# Reading a minibinder interface on a polyketide cyclase

The surface this binder covers runs along the first beta strand of a polyketide cyclase from Micrococcales. On one side lies a hairpin carrying leucine, proline and several glycines, and on the other are helical segments that present arginines. The binder is a 64-residue miniprotein.

Target sequence: MIEVVRGTRLPADALWPVLSDVRAWGSWLPTVRSVTPVEPGRPEEVGASYVVLQPGLPRATWTVTEWVPGRTFTWESRSPGVRSTGTHELLPGPDGTGIRLGIAWAGPFAGAVRLLLGRRTRQYVTREAEALEATATGRLTR

Starting binder sequence: SLDVEELAPYWSKGYRLIRDTDDDGNATVIVIFPPRDEDLVRKIYEYLKKQGVKKYKFIFLDEQ

Here is the predicted structure of the unmutated complex.
Amino acid sequence: MIEVVRGTRLPADALWPVLSDVRAWGSWLPTVRSVTPVEPGRPEEVGASYVVLQPGLPRATWTVTEWVPGRTFTWESRSPGVRSTGTHELLPGPDGTGIRLGIAWAGPFAGAVRLLLGRRTRQYVTREAEALEATATGRLTR
Amino acid sequence: SLDVEELAPYWSKGYRLIRDTDDDGNATVIVIFPPRDEDLVRKIYEYLKKQGVKKYKFIFLDEQ
Repeated sequence: MIEVVRGTRLPADALWPVLSDVRAWGSWLPTVRSVTPVEPGRPEEVGASYVVLQPGLPRATWTVTEWVPGRTFTWESRSPGVRSTGTHELLPGPDGTGIRLGIAWAGPFAGAVRLLLGRRTRQYVTREAEALEATATGRLTR
Repeated sequence: SLDVEELAPYWSKGYRLIRDTDDDGNATVIVIFPPRDEDLVRKIYEYLKKQGVKKYKFIFLDEQ
């Protein structure tokens, strides 16, 4: 399991619109080529699925398992012998927000996946938290 | 996952925390401090001790 927490002075209300617009991730995340809904007319909700393309990672379909507006969403991807869970949380504090992004693997092949993809995934999750803060900052300034 | 509620008063300081837990349950934590802040470093150190984190590393970006 890999978890990144990044502190920022931005409020959660500035971060959530950027984070939660998953279909637009390819326009601002350096680690994501595209996020394409399986059902384009379906809103972001539990059960909605998205095809995610990332440089150097296998194509994956992610299905939302939790969606709490302004706070968190979680999605899950399944492949033979491994279940991947991606977590995205905003943790409000008195003078800012904690951005918490995580990835976990479960199943008989989870150890092999972590060994093969763990370093790149850690780099991507770290860059994703940074890009989220930078993008939200840019939208507040124009 | 880490219990980060204790760290919420310090979000505006812009520190970053990376936790990597292997299949045996062994965690390594890297904490990155953009400017050095001795009070924040002490608080993060005590926090890691309270969480039982045995392997950690501090990086100070203002020294690079």

Structures and outcomes here are all computed rather than measured, with each substitution's effect inferred from a prediction of the interface.

In the starting complex, binder residues 15 to 21 pair with the target's first strand through backbone hydrogen bonds, while the binder's first helix sets Trp11 against the hairpin. Each trial alters the incumbent, the best binder so far, and is compared with it. Substitutions carry forward only when their variant becomes the incumbent.

## The paired strands and the amino terminus

Trial 1. Binder Arg16, in the pairing strand, lies against target Arg6 although both are positive. What happens when R16P removes that charge?

Result: Predicted binding is far weaker, and the binder can no longer be placed reliably on the target. Proline lacks an amide hydrogen and restricts backbone geometry, so it probably distorts the strand.

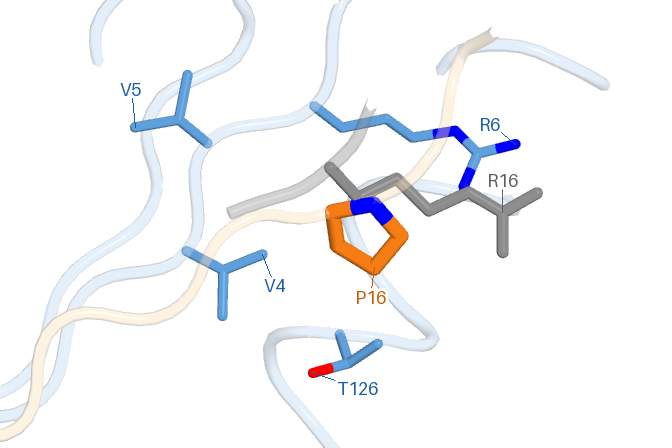
R16P with target Val4, Val5, Arg6 and Thr126, showing the old side chain in gray, the new one in orange and target residues in blue. The close-ups each come from a single predicted structure, whose polar contacts are dashed; some don't hold up in repeat predictions, and the text doesn't count them.

Trial 2. Next door, binder Leu17 forms a backbone hydrogen bond with target Val5. How does L17P fare?

Result: Modelled binding is again much weaker, with no dependable arrangement of the complex. A proline here likely interrupts the hydrogen bonding between the strands directly.

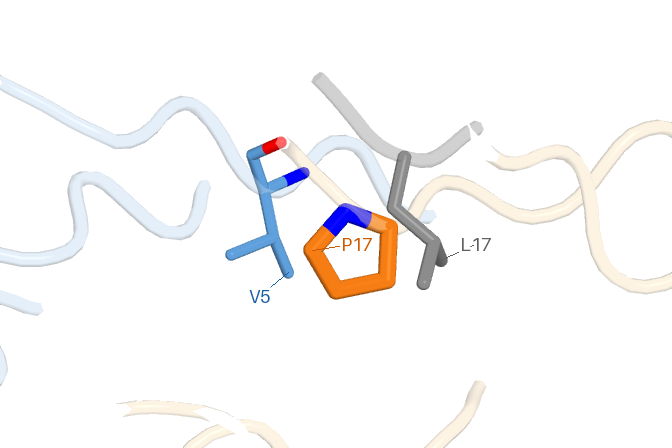
L17P, overlaid on the earlier design's pose, with target Val5.

Trial 3. Binder Asp20, further along the strand, makes salt bridges with target Arg114 and Arg122. What does the charge reversal D20K do?

Result: Predicted binding hardly changes. Lys20 sits near the similarly charged target Arg122, but binder Asp23 picks up a salt bridge with Arg114, which may compensate.

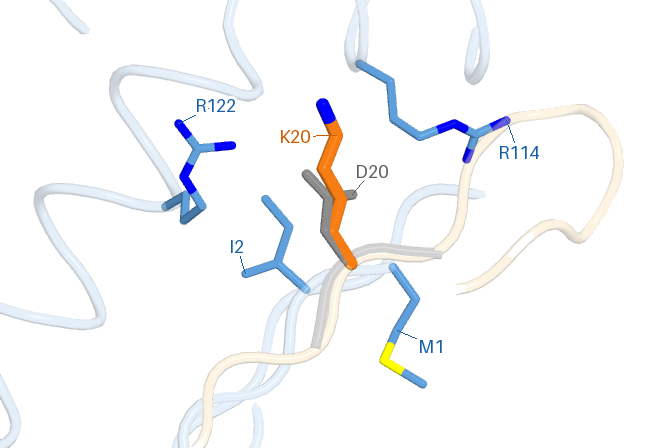
D20K with target Met1, Ile2, Arg114 and Arg122.

Trial 4. At the binder's amino terminus, Ser1 only grazes target Met1 and Glu3. Does the larger, nonpolar side chain of S1L matter?

Result: Computed binding stays level. Leu1 rests against target Glu3, but a leucine beside a charged residue at a chain end probably buries little.

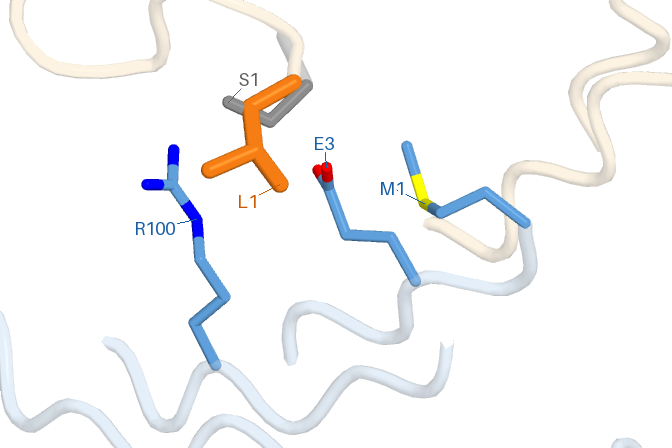
S1L with target Met1, Glu3 and Arg100.

Trial 5. Binder Arg19 pairs its backbone with that of target Glu3. What follows from R19I?

Result: Predicted binding is far stronger, and this variant becomes the incumbent. Ile19 keeps the same backbone bond, while binder Ile18 loses contact with target Val4, so the contacts do not explain the gain. Isoleucine branches at its beta carbon and favors extended backbones, which may steady the strand. Shedding a positive charge near an arginine-rich surface could also help.

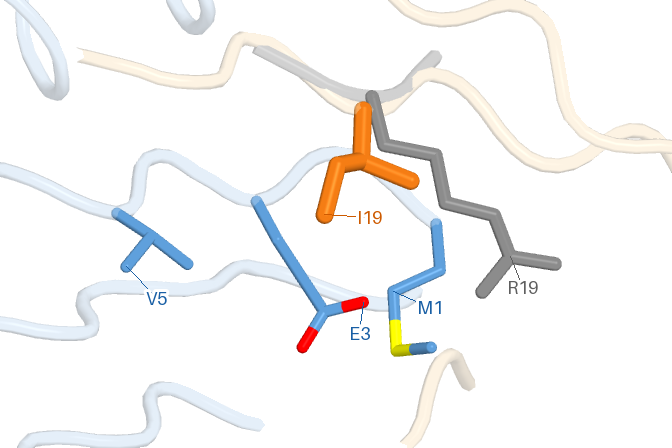
R19I with target Met1, Glu3 and Val5.

## The middle of the strand and the adjoining loop

Trial 6. Binder Arg16 still presses against target Arg6. How does a small, neutral side chain compare, in R16T?

Result: Expected binding is about the same. Thr16 hydrogen-bonds to Arg6, binder Ser12 gains a backbone bond with target Asp95, and binder Ile18 regains target Val4. Added contacts need not amount to an advantage.

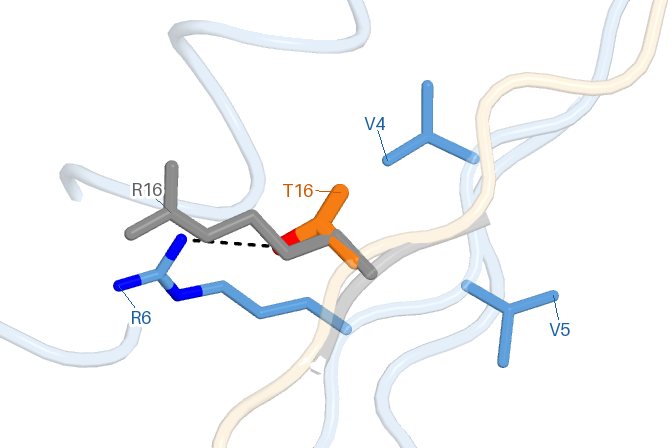
R16T with target Val4, Val5 and Arg6.

Trial 7. What if R16Y replaces the same arginine, beside target Arg6, with an aromatic ring?

Result: There is no clear shift in predicted binding. Tyr16 lies against target Arg6 and Thr126. The neighboring positive charges apparently cost little, or their repulsion is offset by the arginines' close contact.

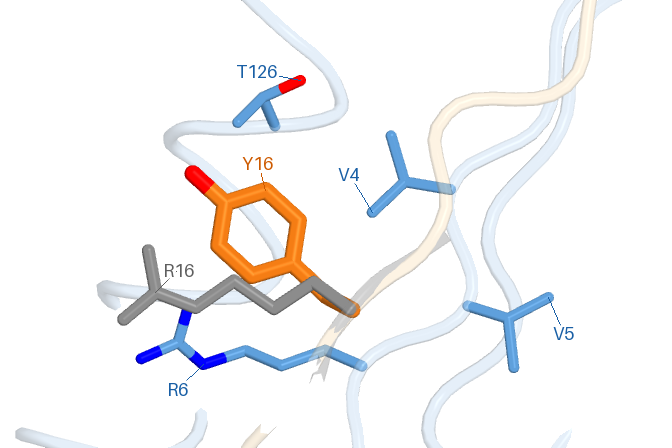
R16Y with target Val4, Val5, Arg6 and Thr126.

Trial 8. In the incumbent, binder Leu17 both touches target Val5 and bonds to its backbone. What does L17T bring?

Result: Modelled binding becomes far weaker. Thr17 keeps the backbone bond but loses the side-chain contact. Threonine generally suits strands, so the likelier problem is a small, polar group where leucine supplies nonpolar bulk, whether to the interface or to the binder's own fold.

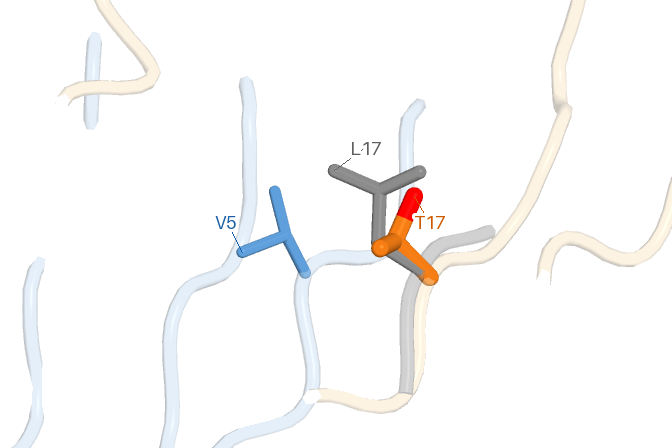
L17T with target Val5.

Trial 9. Back opposite target Arg6, how does the binder respond when R16H trades its arginine for an imidazole ring?

Result: Predicted binding holds steady. His16 touches Arg6 and hydrogen-bonds to it, while binder Asp20 loses its salt bridge with target Arg122. Position 16 seems to accept varied side chains, provided the backbone can remain a strand.

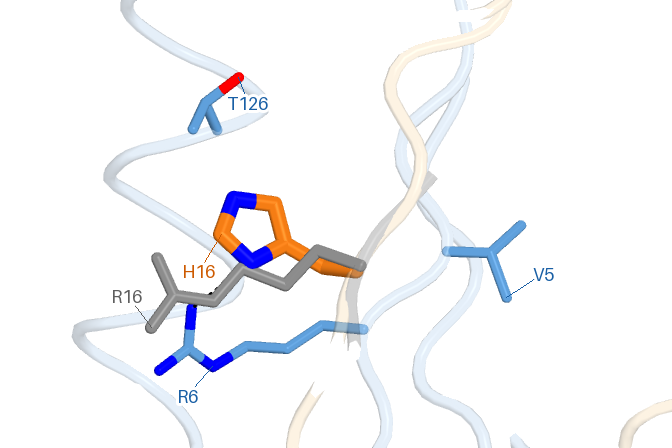
R16H with target Val5, Arg6 and Thr126.

Trial 10. Binder Tyr15, in the loop entering the strand, makes a backbone hydrogen bond with target Gly7. What is the effect of Y15I?

Result: Computed binding is stronger, and the new incumbent carries Y15I alongside R19I. The Gly7 bond persists. Elsewhere, binder Val4 meets target Val5, binder Glu5 approaches the similarly charged target Glu89, and binder Leu2 loses its backbone bond to target Arg100. The benefit may be indirect, arising from how the binder's helix settles.

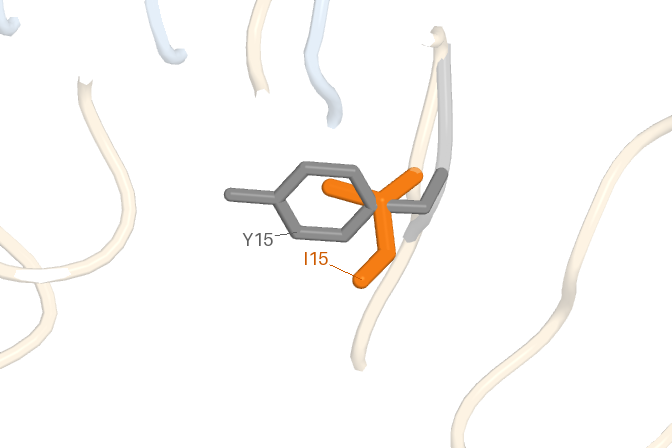
Y15I, with no target residue near enough to be drawn.

Trial 11. With Ile15 in place, binder Arg16 remains against target Arg6. Does R16T behave differently in this setting?

Result: Predicted binding is again essentially unchanged, so Arg16 stays. Thr16 hydrogen-bonds to Arg6, and binder Leu17 loses its side-chain contact with target Val5. That this loss is tolerated suggests it cannot alone account for the effect of L17T.

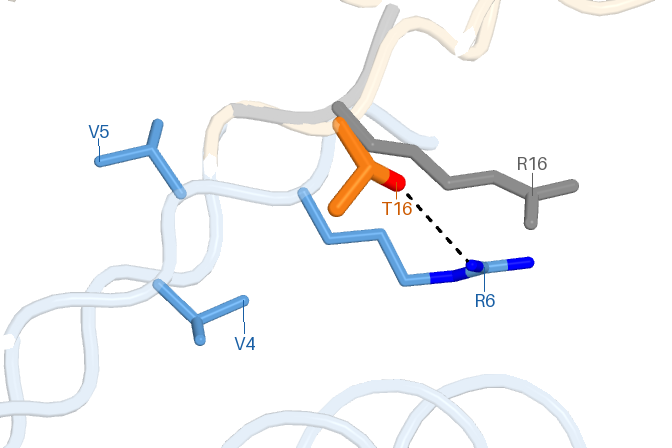
R16T with target Val4, Val5 and Arg6.

## The hairpin face and positions around the strand

Trial 12. Binder Trp11 nestles among target Val5, Gly7, Leu91 and residues 96 to 98, and hydrogen-bonds to the backbones of Thr8 and Leu91. Binder Ile15 bonds to the Gly7 backbone. What do W11Y and I15F do together?

Result: The pair leaves modelled binding about where it was. Tyr11 gives up Val5 and the Leu91 hydrogen bond but reaches target Pro92 and Gly93, and Phe15 keeps the Gly7 bond. Binder Leu2 regains target Arg100 as binder Val4 leaves it, and binder Glu5 parts from target Glu89. These exchanges may balance.

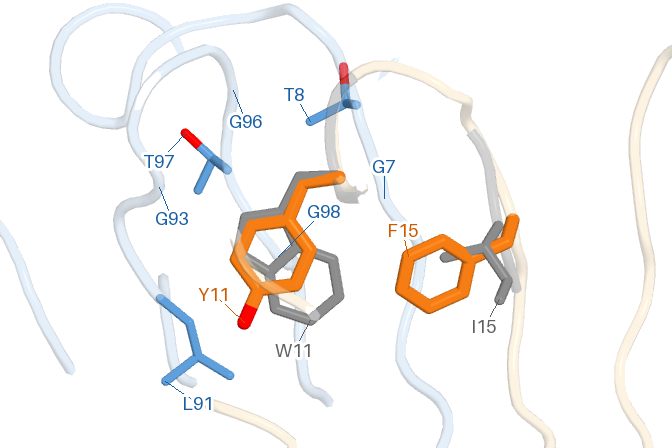
W11Y and I15F with target Gly7, Thr8, Leu91, Gly93 and residues 96 to 98.

Trial 13. Ile30, in the binder's second strand, has no persistent contact with the target. Does shortening it through I30V register?

Result: Predicted binding is much the same. Val30 makes no lasting contact either, and the fold presumably accommodates the missing carbon.

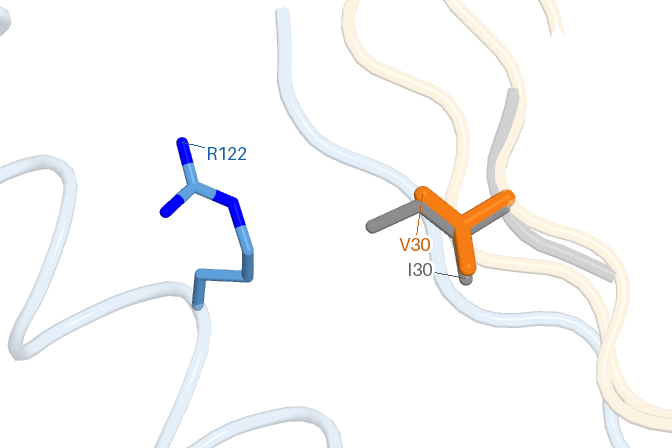
I30V with target Arg122.

Trial 14. Binder Trp11 covers the hairpin, and Asp20 now forms its salt bridge with target Arg114. What comes of combining W11Y and D20I?

Result: Little changes in expected binding. Tyr11 spreads along the hairpin and Ile20 leans on target Arg122. Binder Thr21 gains contact with target Met1, while binder Leu17 loses its side-chain contact with target Val5. As with D20K, binder Asp23 takes over Arg114, perhaps explaining why Asp20 is replaceable.

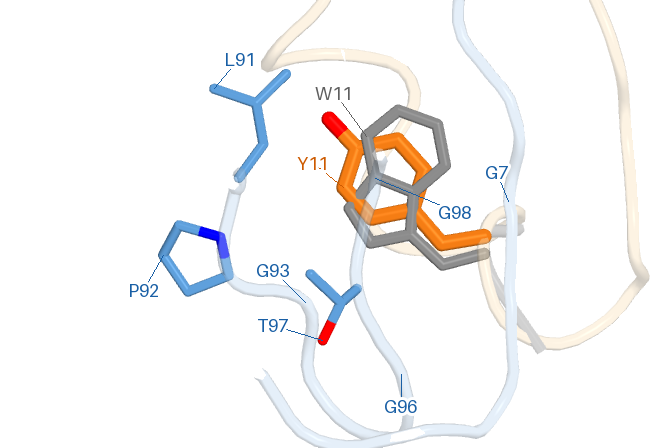
W11Y with target Gly7 and residues 91 to 93 and 96 to 98.

Trial 15. What does W11Y do alone, replacing the tryptophan that lies between target Val5 and the hairpin?

Result: Computed binding is comparable to the incumbent's. Tyr11 keeps the Thr8 backbone bond and extends to Pro92 and Gly93. Binder Ile19 now touches target Glu3, and the Leu17 side chain again leaves target Val5. Either aromatic ring seems to suit this patch, where glycines leave the backbone exposed.

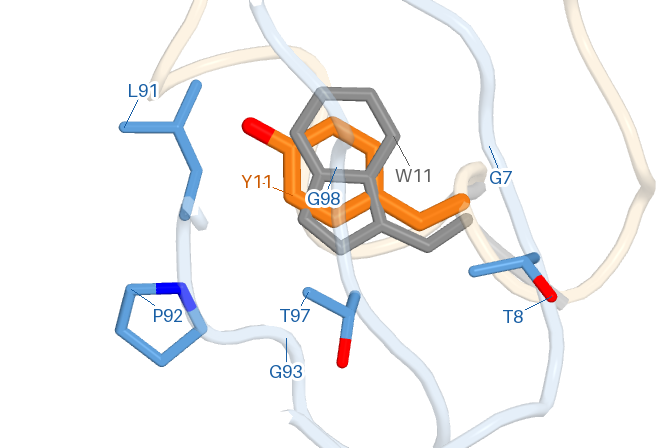
W11Y with target Gly7, Thr8, Leu91, Pro92, Gly93, Thr97 and Gly98.

Trial 16. Binder Ile19 pairs with the backbone of target Glu3, while Trp11 occupies the hairpin. How does W11Y fare with I19K?

Result: Predicted binding is weaker. Tyr11 sits as before and Lys19 keeps the backbone bond, but the side chains of binder Val4 and Leu17 lose target Val5, and binder Glu5 leaves target Glu89. Since W11Y alone is neutral, I19K is the likely cause. Lysine resembles the original arginine in being long, positive and unbranched at the beta carbon.

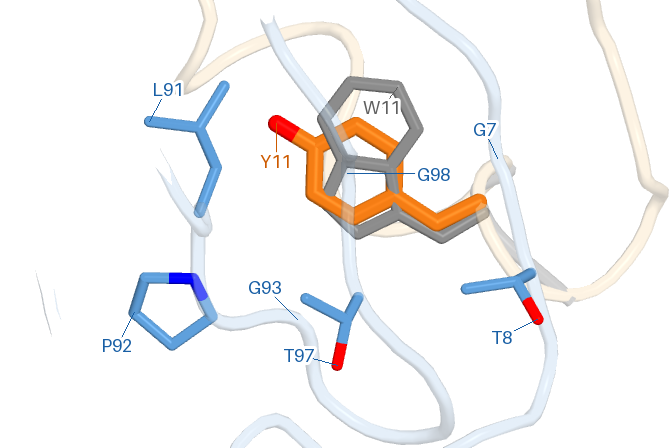
W11Y in the double variant, with target Gly7, Thr8, residues 91 to 93, Thr97 and Gly98.

Trial 17. Ala8, in the binder's helix, brushes target Pro92, Gly93 and Pro94, and binder Ile18 contacts target Val4 and Arg122. What happens with A8Y and I18N?

Result: Modelled binding shows no real difference. Tyr8 rests on Pro94, Asn18 retains Arg122 but loses Val4, and the backbone of binder Ile19 gains a hydrogen bond to Arg122. The substitutions could each be neutral, or they could cancel.

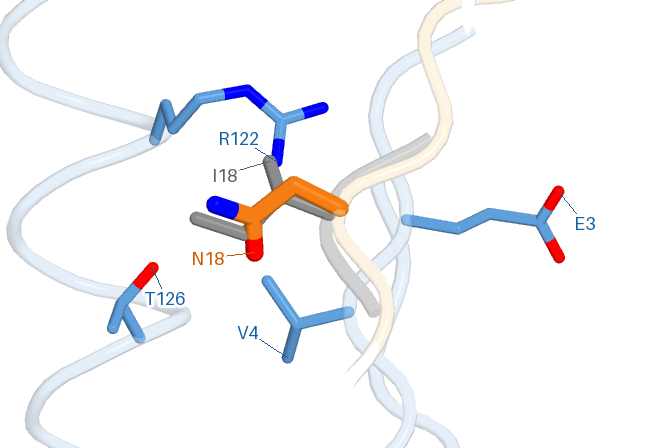
I18N with target Glu3, Val4, Arg122 and Thr126.

Trial 18. Binder Arg16 adjoins target Arg6, whereas Pro35 lies in a binder loop with no sustained target contact. What do R16T and P35K produce together?

Result: Predicted binding is stronger, and both substitutions enter the incumbent. Thr16 hydrogen-bonds to Arg6, the Leu17 side chain loses target Val5, and Lys35 makes no lasting contact. R16T alone is neutral on this background, which points to P35K or the combination. The contacts do not reveal why.

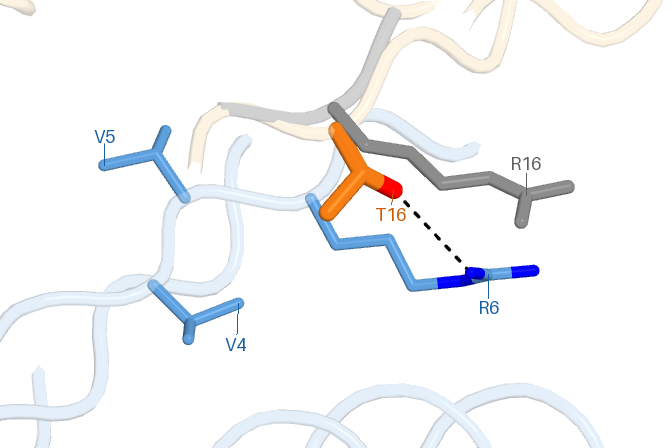
R16T in the double variant, with target Val4, Val5 and Arg6.

## The whole interface

The best design overall carries Y15I, R16T, R19I and P35K. Its interface is modelled with confidence, and its predicted binding is far stronger than the starting binder's.

Final binder sequence: SLDVEELAPYWSKGITLIIDTDDDGNATVIVIFPKRDEDLVRKIYEYLKKQGVKKYKFIFLDEQ

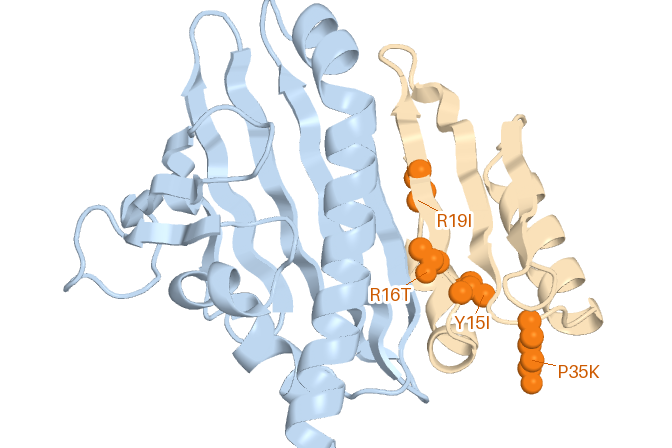
The final complex, with the target in pale blue, the binder in pale orange and side chains that differ from the start as orange spheres.

What does this target want from a binder? The predictions favor an unbroken strand pairing, with binder positions 15, 17, 19 and 21 bonded to the backbones of target Gly7, Val5, Glu3 and Met1. Side chains matter even when those bonds persist: isoleucine is preferred to tyrosine at 15, leucine to threonine at 17, and isoleucine to arginine and probably lysine at 19.

Beside the strand, an aromatic residue at binder position 11 covers the hairpin, with tryptophan and tyrosine serving about equally. Binder Ile18 meets target Val4 and Arg122, and an aspartate at 20 or 23 partners target Arg114. Position 16 accepts arginine, threonine, tyrosine or histidine, and the favored design combines threonine there with lysine at 35. The predictions argue against proline at 16 or 17, a small polar residue at 17, and a long, positively charged side chain at 19.